# A nanobody against an Actinomycetota VOC family protein

A tryptophan in a glycine-rich loop was the landmark of this site on the target, a VOC family protein from Actinomycetota. The binder was a nanobody. All structures and binding outcomes here came from prediction, and none was measured.

Target sequence: MVSFIKSVTFDCREPLRVAAFWAEALGSNVDEDSTPNRAWVEAAGWGGPSLWFIRVPEGKVAKNRQHFDLRPTSNAAEEVRRLVALGARVIQEGGGLVVMADPEGNEFCVE

Starting nanobody: QVQLVEYGGGSVQAGGYLRLSCVASGSNFRKYRFGWYRQAPGKERELVASINSGGRPNYADSVKGRFTISRDNAKNTVYLQMNSLKPEDTAVYYCAARDVFDHIKVYWGQGTQVTVSS

Modelled complex:
């Protein structure tokens, strides 16, 4: 018996804003008990970890040392456009992947 | 903690229709996501459809376009509408629930038999 990743927690300035982005990105929803100081996105699909967003006073000052790799269920270029429309931005493209940032600058890859 | 009871199983001819219900009790229905599994004799139990707390469904390829999962929060009930049934859909169908925050534990119903004759 081993452990499972139950949740992934983001420190953020605006939990509801970041939670709304990730809920739409992953086809999930922001939990109804979320507040401006603490927000939750339920696990996407049947399994997998929930996302938790905790308000902190400090902003991001350096590149994150962990990131998600998202696998689109369809065309990757269309997925990148969809994520930009939701509030992400493209940082870098190349080598079969796109590096993006969420609304608070947290890096992730689409591949 | 959450208790699940399935209804609506039975026998039907190929091309027919059935609707399964799963009534949940003993916990806050809105804090769960639900799935329907099936298990045919000699096979492993497989997830055929799931629905999150906000009502977004997902389907296995083998049932896409034929099965529809839904939830009614007022009645604490999850449904599986099964259209265009095939003999390969014959199985015991199980309702399953997972807490929206703690995906580790799965709560199971007792199952209901669906038999599709050719």

Numbering runs sequentially along each chain, with no antibody scheme. The tryptophan, target Trp46, lay against the binder's Arg33, Tyr37, Leu47, Ser50, Ala96 and Arg98. Every mutation was in the binder, and each mutant was made from and compared with the best design so far, called the working design.

## CDR2 and CDR3

The first mutant was Asn52Arg + Ser53Arg + Val100Trp + Ile104Ser. Asn52 and Ser53 had hydrogen-bonded to target Asn29, Ser53 also to target Glu42, while Val100 and Ile104 rested on target Glu42 and Phe4, respectively. In terms of predicted binding, this was a large step backward. No reliable pose emerged. Bulky replacements may have crowded the area around Glu42, though no mutation could be singled out.

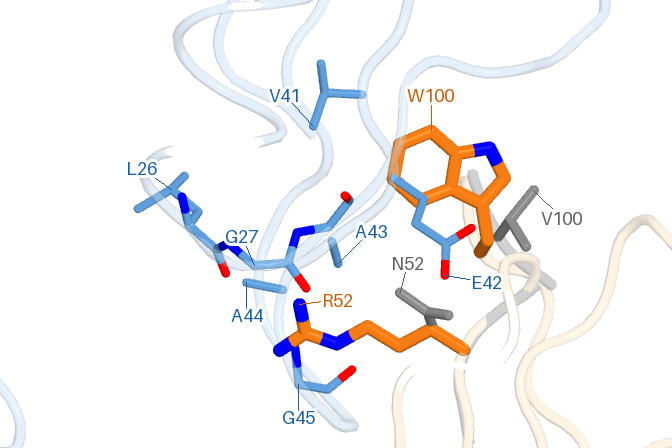
Asn52Arg and Val100Trp, overlaid on the earlier pose near target Gly27 and Glu42, with old side chains gray, new ones orange and target residues blue. Throughout, dashed lines are the polar contacts of just the one model drawn; the discussion ignores those that don't recur across predictions.

Val106Thr changed a CDR3 residue with no persistent target contact. The mutant's predicted affinity was higher, and it became the working design. Thr106 made no lasting contact either, so any benefit was probably indirect. Binder Arg33 traded a backbone hydrogen bond at target Ala43 for one at Gly47, and binder Phe101 gained contact with target Glu42 and Ser50.

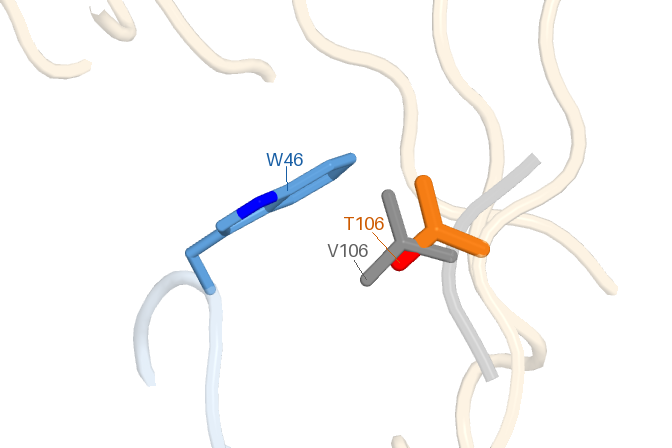
Val106Thr with target Trp46.

## The tryptophan loop

Arg33Ile replaced a CDR1 arginine that touched target Glu42 and Trp46 and hydrogen-bonded to the backbone of Gly45, Trp46 and Gly47. With this mutation, predicted binding went down sharply. Isoleucine lay against target Ala43 and Trp46, but its side chain cannot donate hydrogen bonds, which probably left the loop short of polar partners.

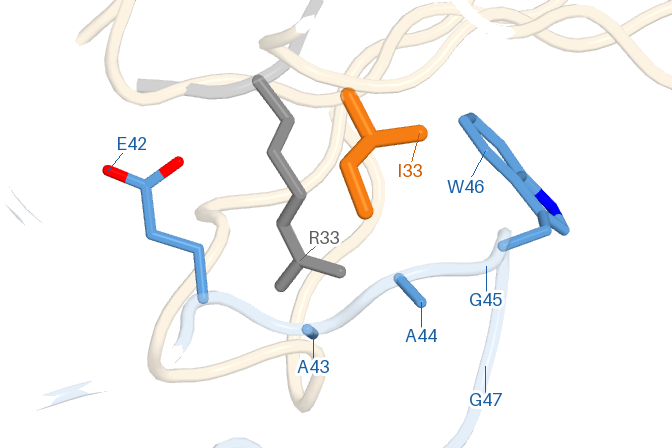
Arg33Ile beside target Ala43 to Gly47.

His103Gln altered a CDR3 residue that contacted target Phe4, Gly47 and Gly48 and bonded to the Gly48 backbone. For this mutant, computed affinity fell. Glutamine bonded to the backbone of target Ile5 instead, and binder Arg33 lost its bond to Gly47, suggesting a looser hold on the loop.

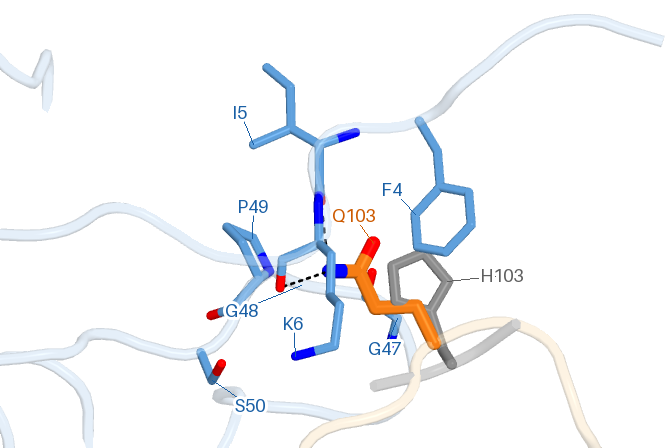
His103Gln among target Phe4, Ile5, Lys6, Gly47 and Gly48.

Arg33Ile + Asn58Gln + Val100Ala + Thr106Val changed the loop-binding arginine, the valine against target Glu42, and two residues without stable contacts. The result was a steep decline in predicted binding, with no dependable pose. Arg33Ile had been costly alone and may have been enough to explain this.

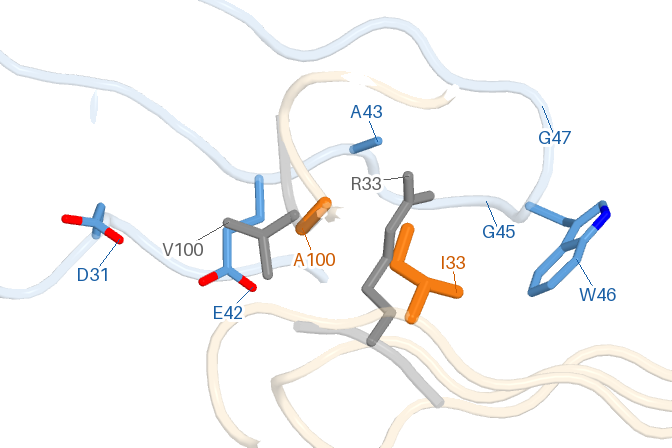
Arg33Ile and Val100Ala near target Glu42, Ala43 and Trp46.

## The acidic patch and neighboring loops

Next came Lys31Tyr + Arg56Tyr + Arg98Tyr + Phe101Val. Lys31 had formed salt bridges with target Asp31 and Asp33, and the arginines had bonded to the backbone of target Gly27 and Trp46. Phe101 had covered target Asp31, Trp40, Glu42 and Ser50. In modelled binding, this was a major setback. The complex could not be placed with confidence. Removing so much positive charge opposite an acidic surface was one plausible cause.

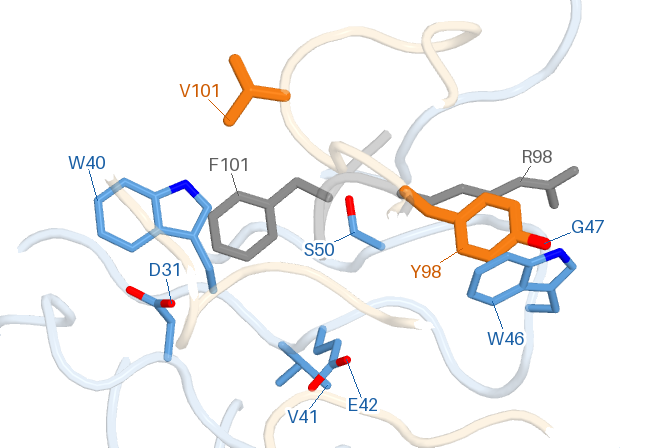
Phe101Val and Arg98Tyr, overlaid on the earlier pose near target Trp40, Glu42 and Trp46.

Phe34Tyr added a hydroxyl to a residue that only grazed target Trp46. Predicted affinity seemed about the same, and the mutation was not kept. Tyrosine was equally peripheral, so the hydroxyl apparently had little to offer.

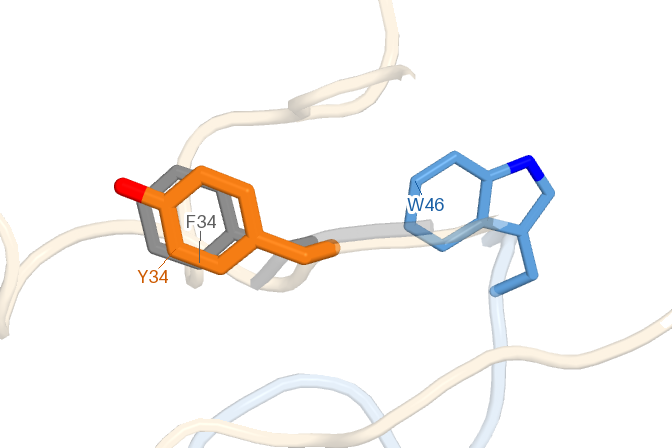
Phe34Tyr with target Trp46.

Val100Ile enlarged a residue that leaned on target Glu42 and shared a main-chain hydrogen bond with target Ala43. With it, predicted binding went up, and this became the working design. The contacts were unchanged and did not explain the gain, though the extra carbon may have fitted more snugly.

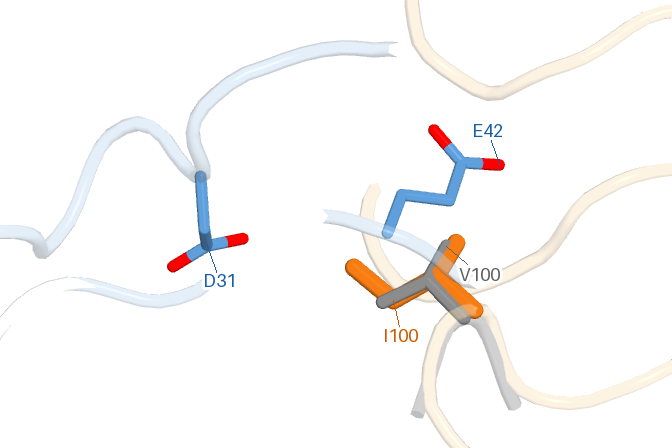
Val100Ile beside target Asp31 and Glu42.

## The backbone from Gly45 to Gly48

His103Gln was tried on this new background, where histidine still touched target Phe4 and Gly47 and bonded to Gly48. Computed affinity fell a long way. Glutamine again turned to target Ile5, and binder Arg33 lost its bonds to Trp46 and Gly47. The two binder positions appeared to be coupled.

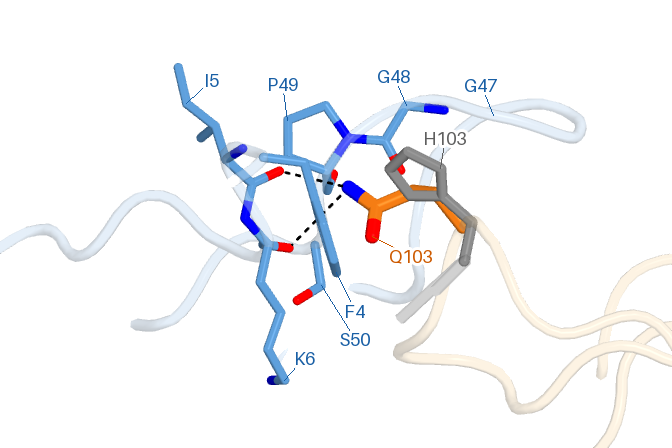
His103Gln between target Ile5 and Gly48.

Arg33Ile was also repeated, replacing the arginine bonded to target Gly45, Trp46 and Gly47. It brought a large decline in predicted binding. Isoleucine retained only the contact with Trp46, and the unreplaced hydrogen bonds were again the likely cost.

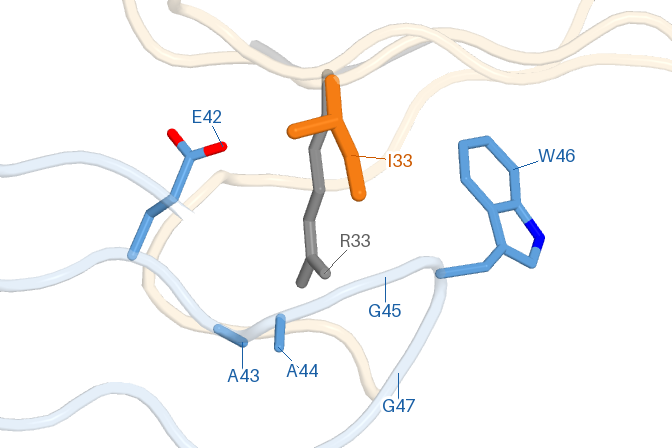
Arg33Ile alongside target Gly45, Trp46 and Gly47.

His103Gly removed the side chain that reached target Phe4, Gly47 and Gly48. For predicted binding, it was a step backward. Glycine made no regular contact, and binder Arg33 lost its Gly47 bond, consistent with position 103 helping to steady the loop.

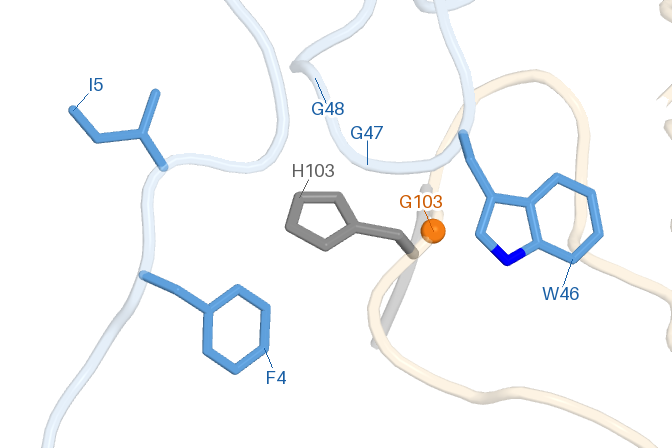
His103Gly near target Phe4, Gly47 and Gly48.

## The surfaces facing CDR1

Arg30Asn replaced an arginine that formed a salt bridge with target Glu32. The mutant's modelled affinity was much lower. Asparagine, shorter and neutral, found no lasting partner, which suggested that the charge pair mattered.

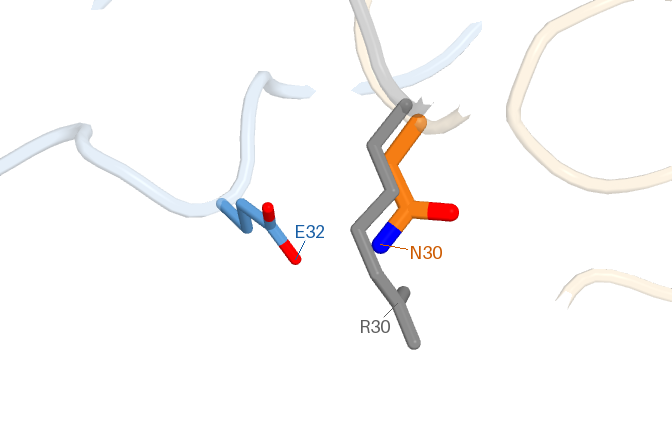
Arg30Asn opposite target Glu32.

In Gly35Lys + Ser53Asn + Ala96Gln + Ile100Leu, the original Gly35 had skimmed target Trp46 and Ala96 had pressed against it, while Ser53 and Ile100 met target Glu42. With these mutations, predicted binding dropped heavily. No trustworthy pose was found. Long side chains at 35 and 96 may have taken the tryptophan's space.

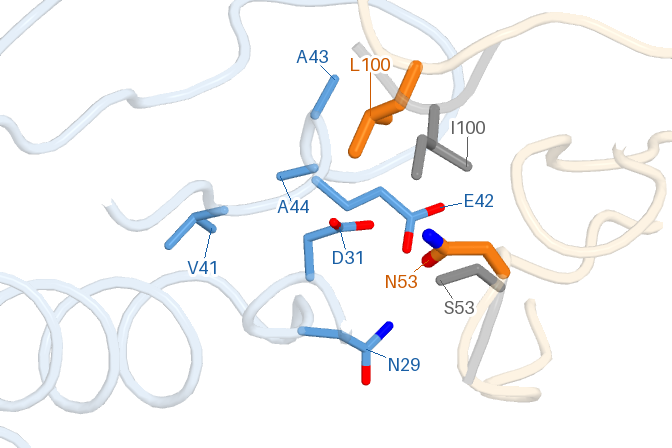
Ile100Leu and Ser53Asn, overlaid on the earlier pose near target Asn29, Glu42 and Ala43.

Arg33Tyr put an aromatic ring in place of the arginine bonded to target Gly45, Trp46 and Gly47. Computed affinity fell steeply. Tyrosine contacted target Glu42, Ala43 and Trp46 and bonded to the Ala43 backbone, but this apparently could not replace the bonds further along the loop.

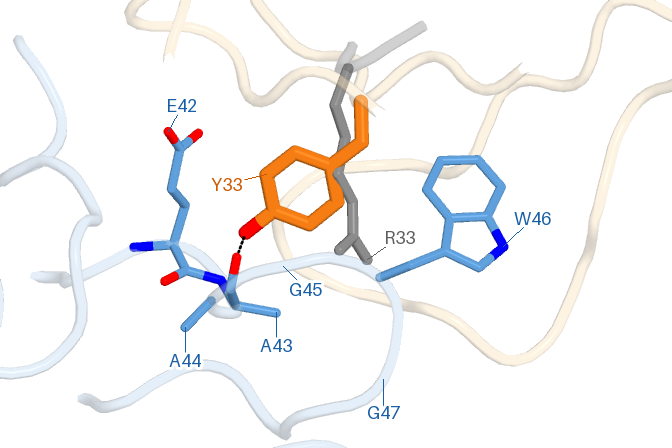
Arg33Tyr beside target Glu42, Ala43 and Trp46.

Gly35Thr added a side chain where glycine lightly touched target Trp46. This gave a large loss in predicted binding and no credible pose. Even a small branched residue may have obstructed the tryptophan or disturbed the binder's fold.

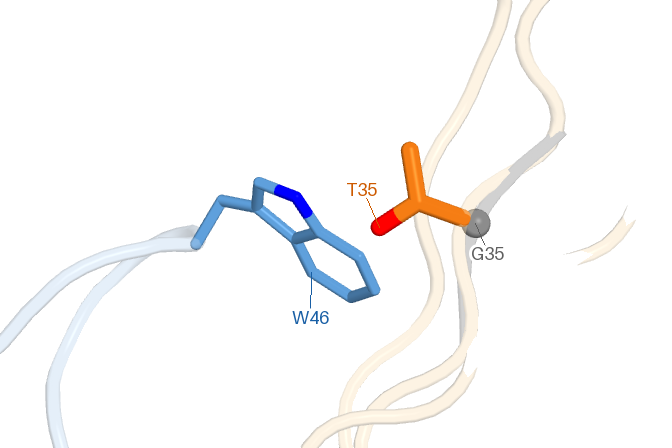
Gly35Thr, overlaid on the earlier pose beside target Trp46.

## Across the CDRs

Arg30Lys + Lys31His + Ile100Asp + His103Asn changed the partners of target Glu32, Asp31 and Asp33, the residue against Glu42, and the one bonded to Gly48. In terms of predicted binding, it was far behind the working design. The pose was too uncertain to read. Aspartate beside target Glu42 and weaker positive charge at binder position 31 could both have contributed.

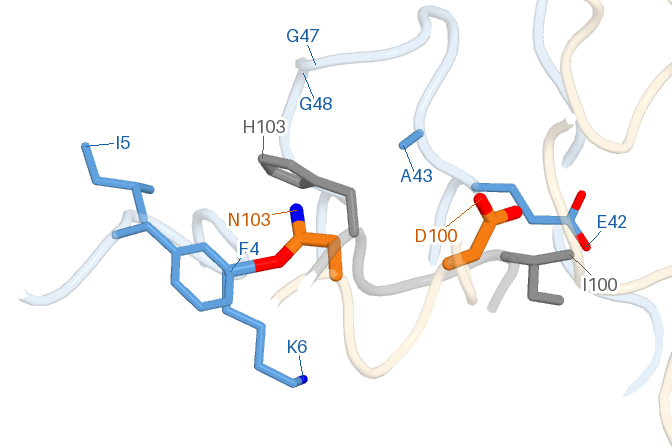
His103Asn and Ile100Asp near target Phe4, Glu42 and Gly48.

Arg33Ile + Gly54Arg + Ile100Val + His103Gln changed both loop-bonding residues, the isoleucine against target Glu42, and a CDR2 glycine that just brushed target Asn29 and Glu42. The mutant's predicted affinity was higher, and it became the working design.

Arg54 formed a salt bridge with target Glu24, lay along Gly27 to Asn29 and bonded to the Ser28 backbone. Ile33 nestled against target Ala43, Gly45 and Trp46, while Gln103 now bonded to the backbone of Gly45, Gly47 and Gly48. Val100 kept isoleucine's contacts. Arg33Ile and His103Gln had each lowered predicted binding alone, but together glutamine may have taken over the bonding that arginine vacated. No mutant separated that effect from Arg54's.

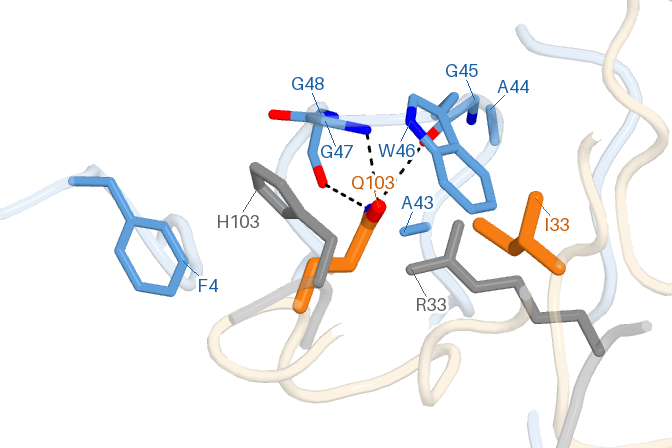
His103Gln and Arg33Ile around target Ala43 to Gly48.

Ser53Arg replaced a serine hydrogen-bonded to target Asn29 and Glu42. With it, predicted binding went down markedly. Arginine made salt bridges with target Glu32 and Glu42, but binder Ile33, Asn52 and Arg54 lost contact with target Ala43, Ala44 and Asn29, respectively. Its bulk probably displaced its neighbors.

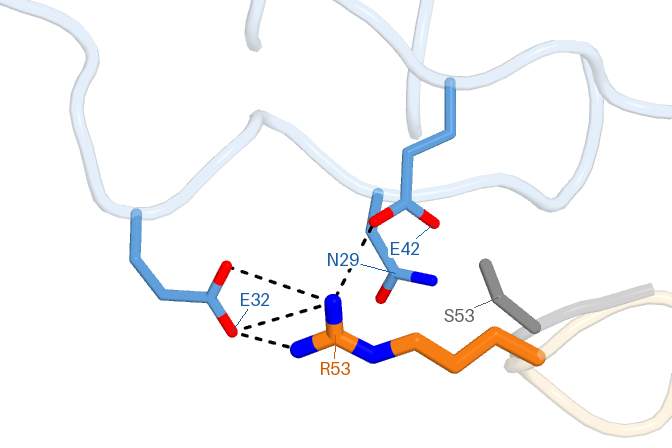
Ser53Arg among target Asn29, Glu32 and Glu42.

In Ser50Asp + Arg54Gly + Phe101Tyr + Asp102Phe, the original residues had met, in order, target Trp46, the Glu24 to Asn29 stretch, the Asp31, Trp40 and Glu42 surface, and Lys6. Computed affinity fell substantially. Tyr101 bonded to target Asp31 and Phe102 spread across target Phe4, Lys6 and the tryptophan loop. However, Arg54's salt bridge was gone, Asp50 placed a charge against Trp46, and Gln103 lost its bonds to Gly45 and Gly47. Any of these could have outweighed the new contacts.

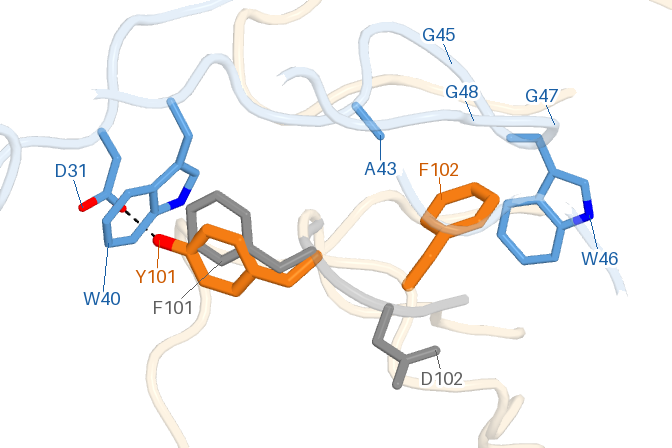
Asp102Phe and Phe101Tyr near target Asp31, Trp40 and Trp46.

## The whole interface

The best design carried Arg33Ile + Gly54Arg + His103Gln + Val106Thr, with position 100 back at valine. It had a confident modelled interface and was predicted to bind far better than the starting nanobody.

Final nanobody: QVQLVEYGGGSVQAGGYLRLSCVASGSNFRKYIFGWYRQAPGKERELVASINSRGRPNYADSVKGRFTISRDNAKNTVYLQMNSLKPEDTAVYYCAARDVFDQIKTYWGQGTQVTVSS

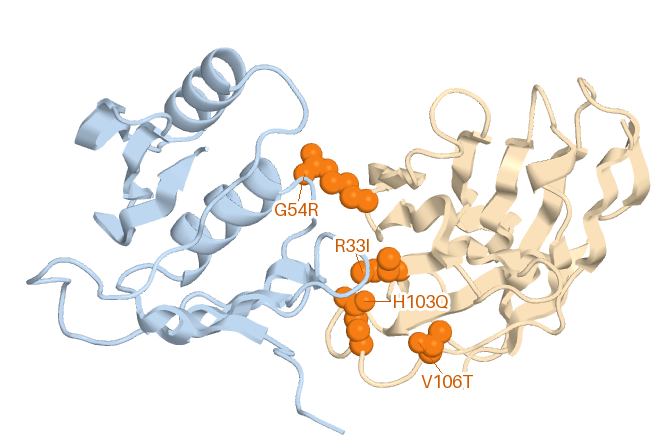
The final complex, with the target pale blue, the binder pale orange and side chains that differ from the start as orange spheres.

The predictions favored a roomy pocket for target Trp46, lined in the final binder by Ile33, Tyr37, Leu47, Ser50, Ala96, Arg98 and Thr106, with glycine kept at 35. The target backbone from Gly45 to Gly48 called for hydrogen-bond donors, either Arg33 with His103, or Gln103 with Ile33 in the design that also had Arg54.

Target Asp31, Glu32 and Glu24 were matched by positive side chains at binder positions 31, 30 and 54. Around target Glu42, the predictions favored small, polar Ser53 and a branched hydrophobic residue at 100, with Phe101 covering target Trp40. They argued against enlarging position 35 or 53, neutralizing position 30, or changing either 33 or 103 alone.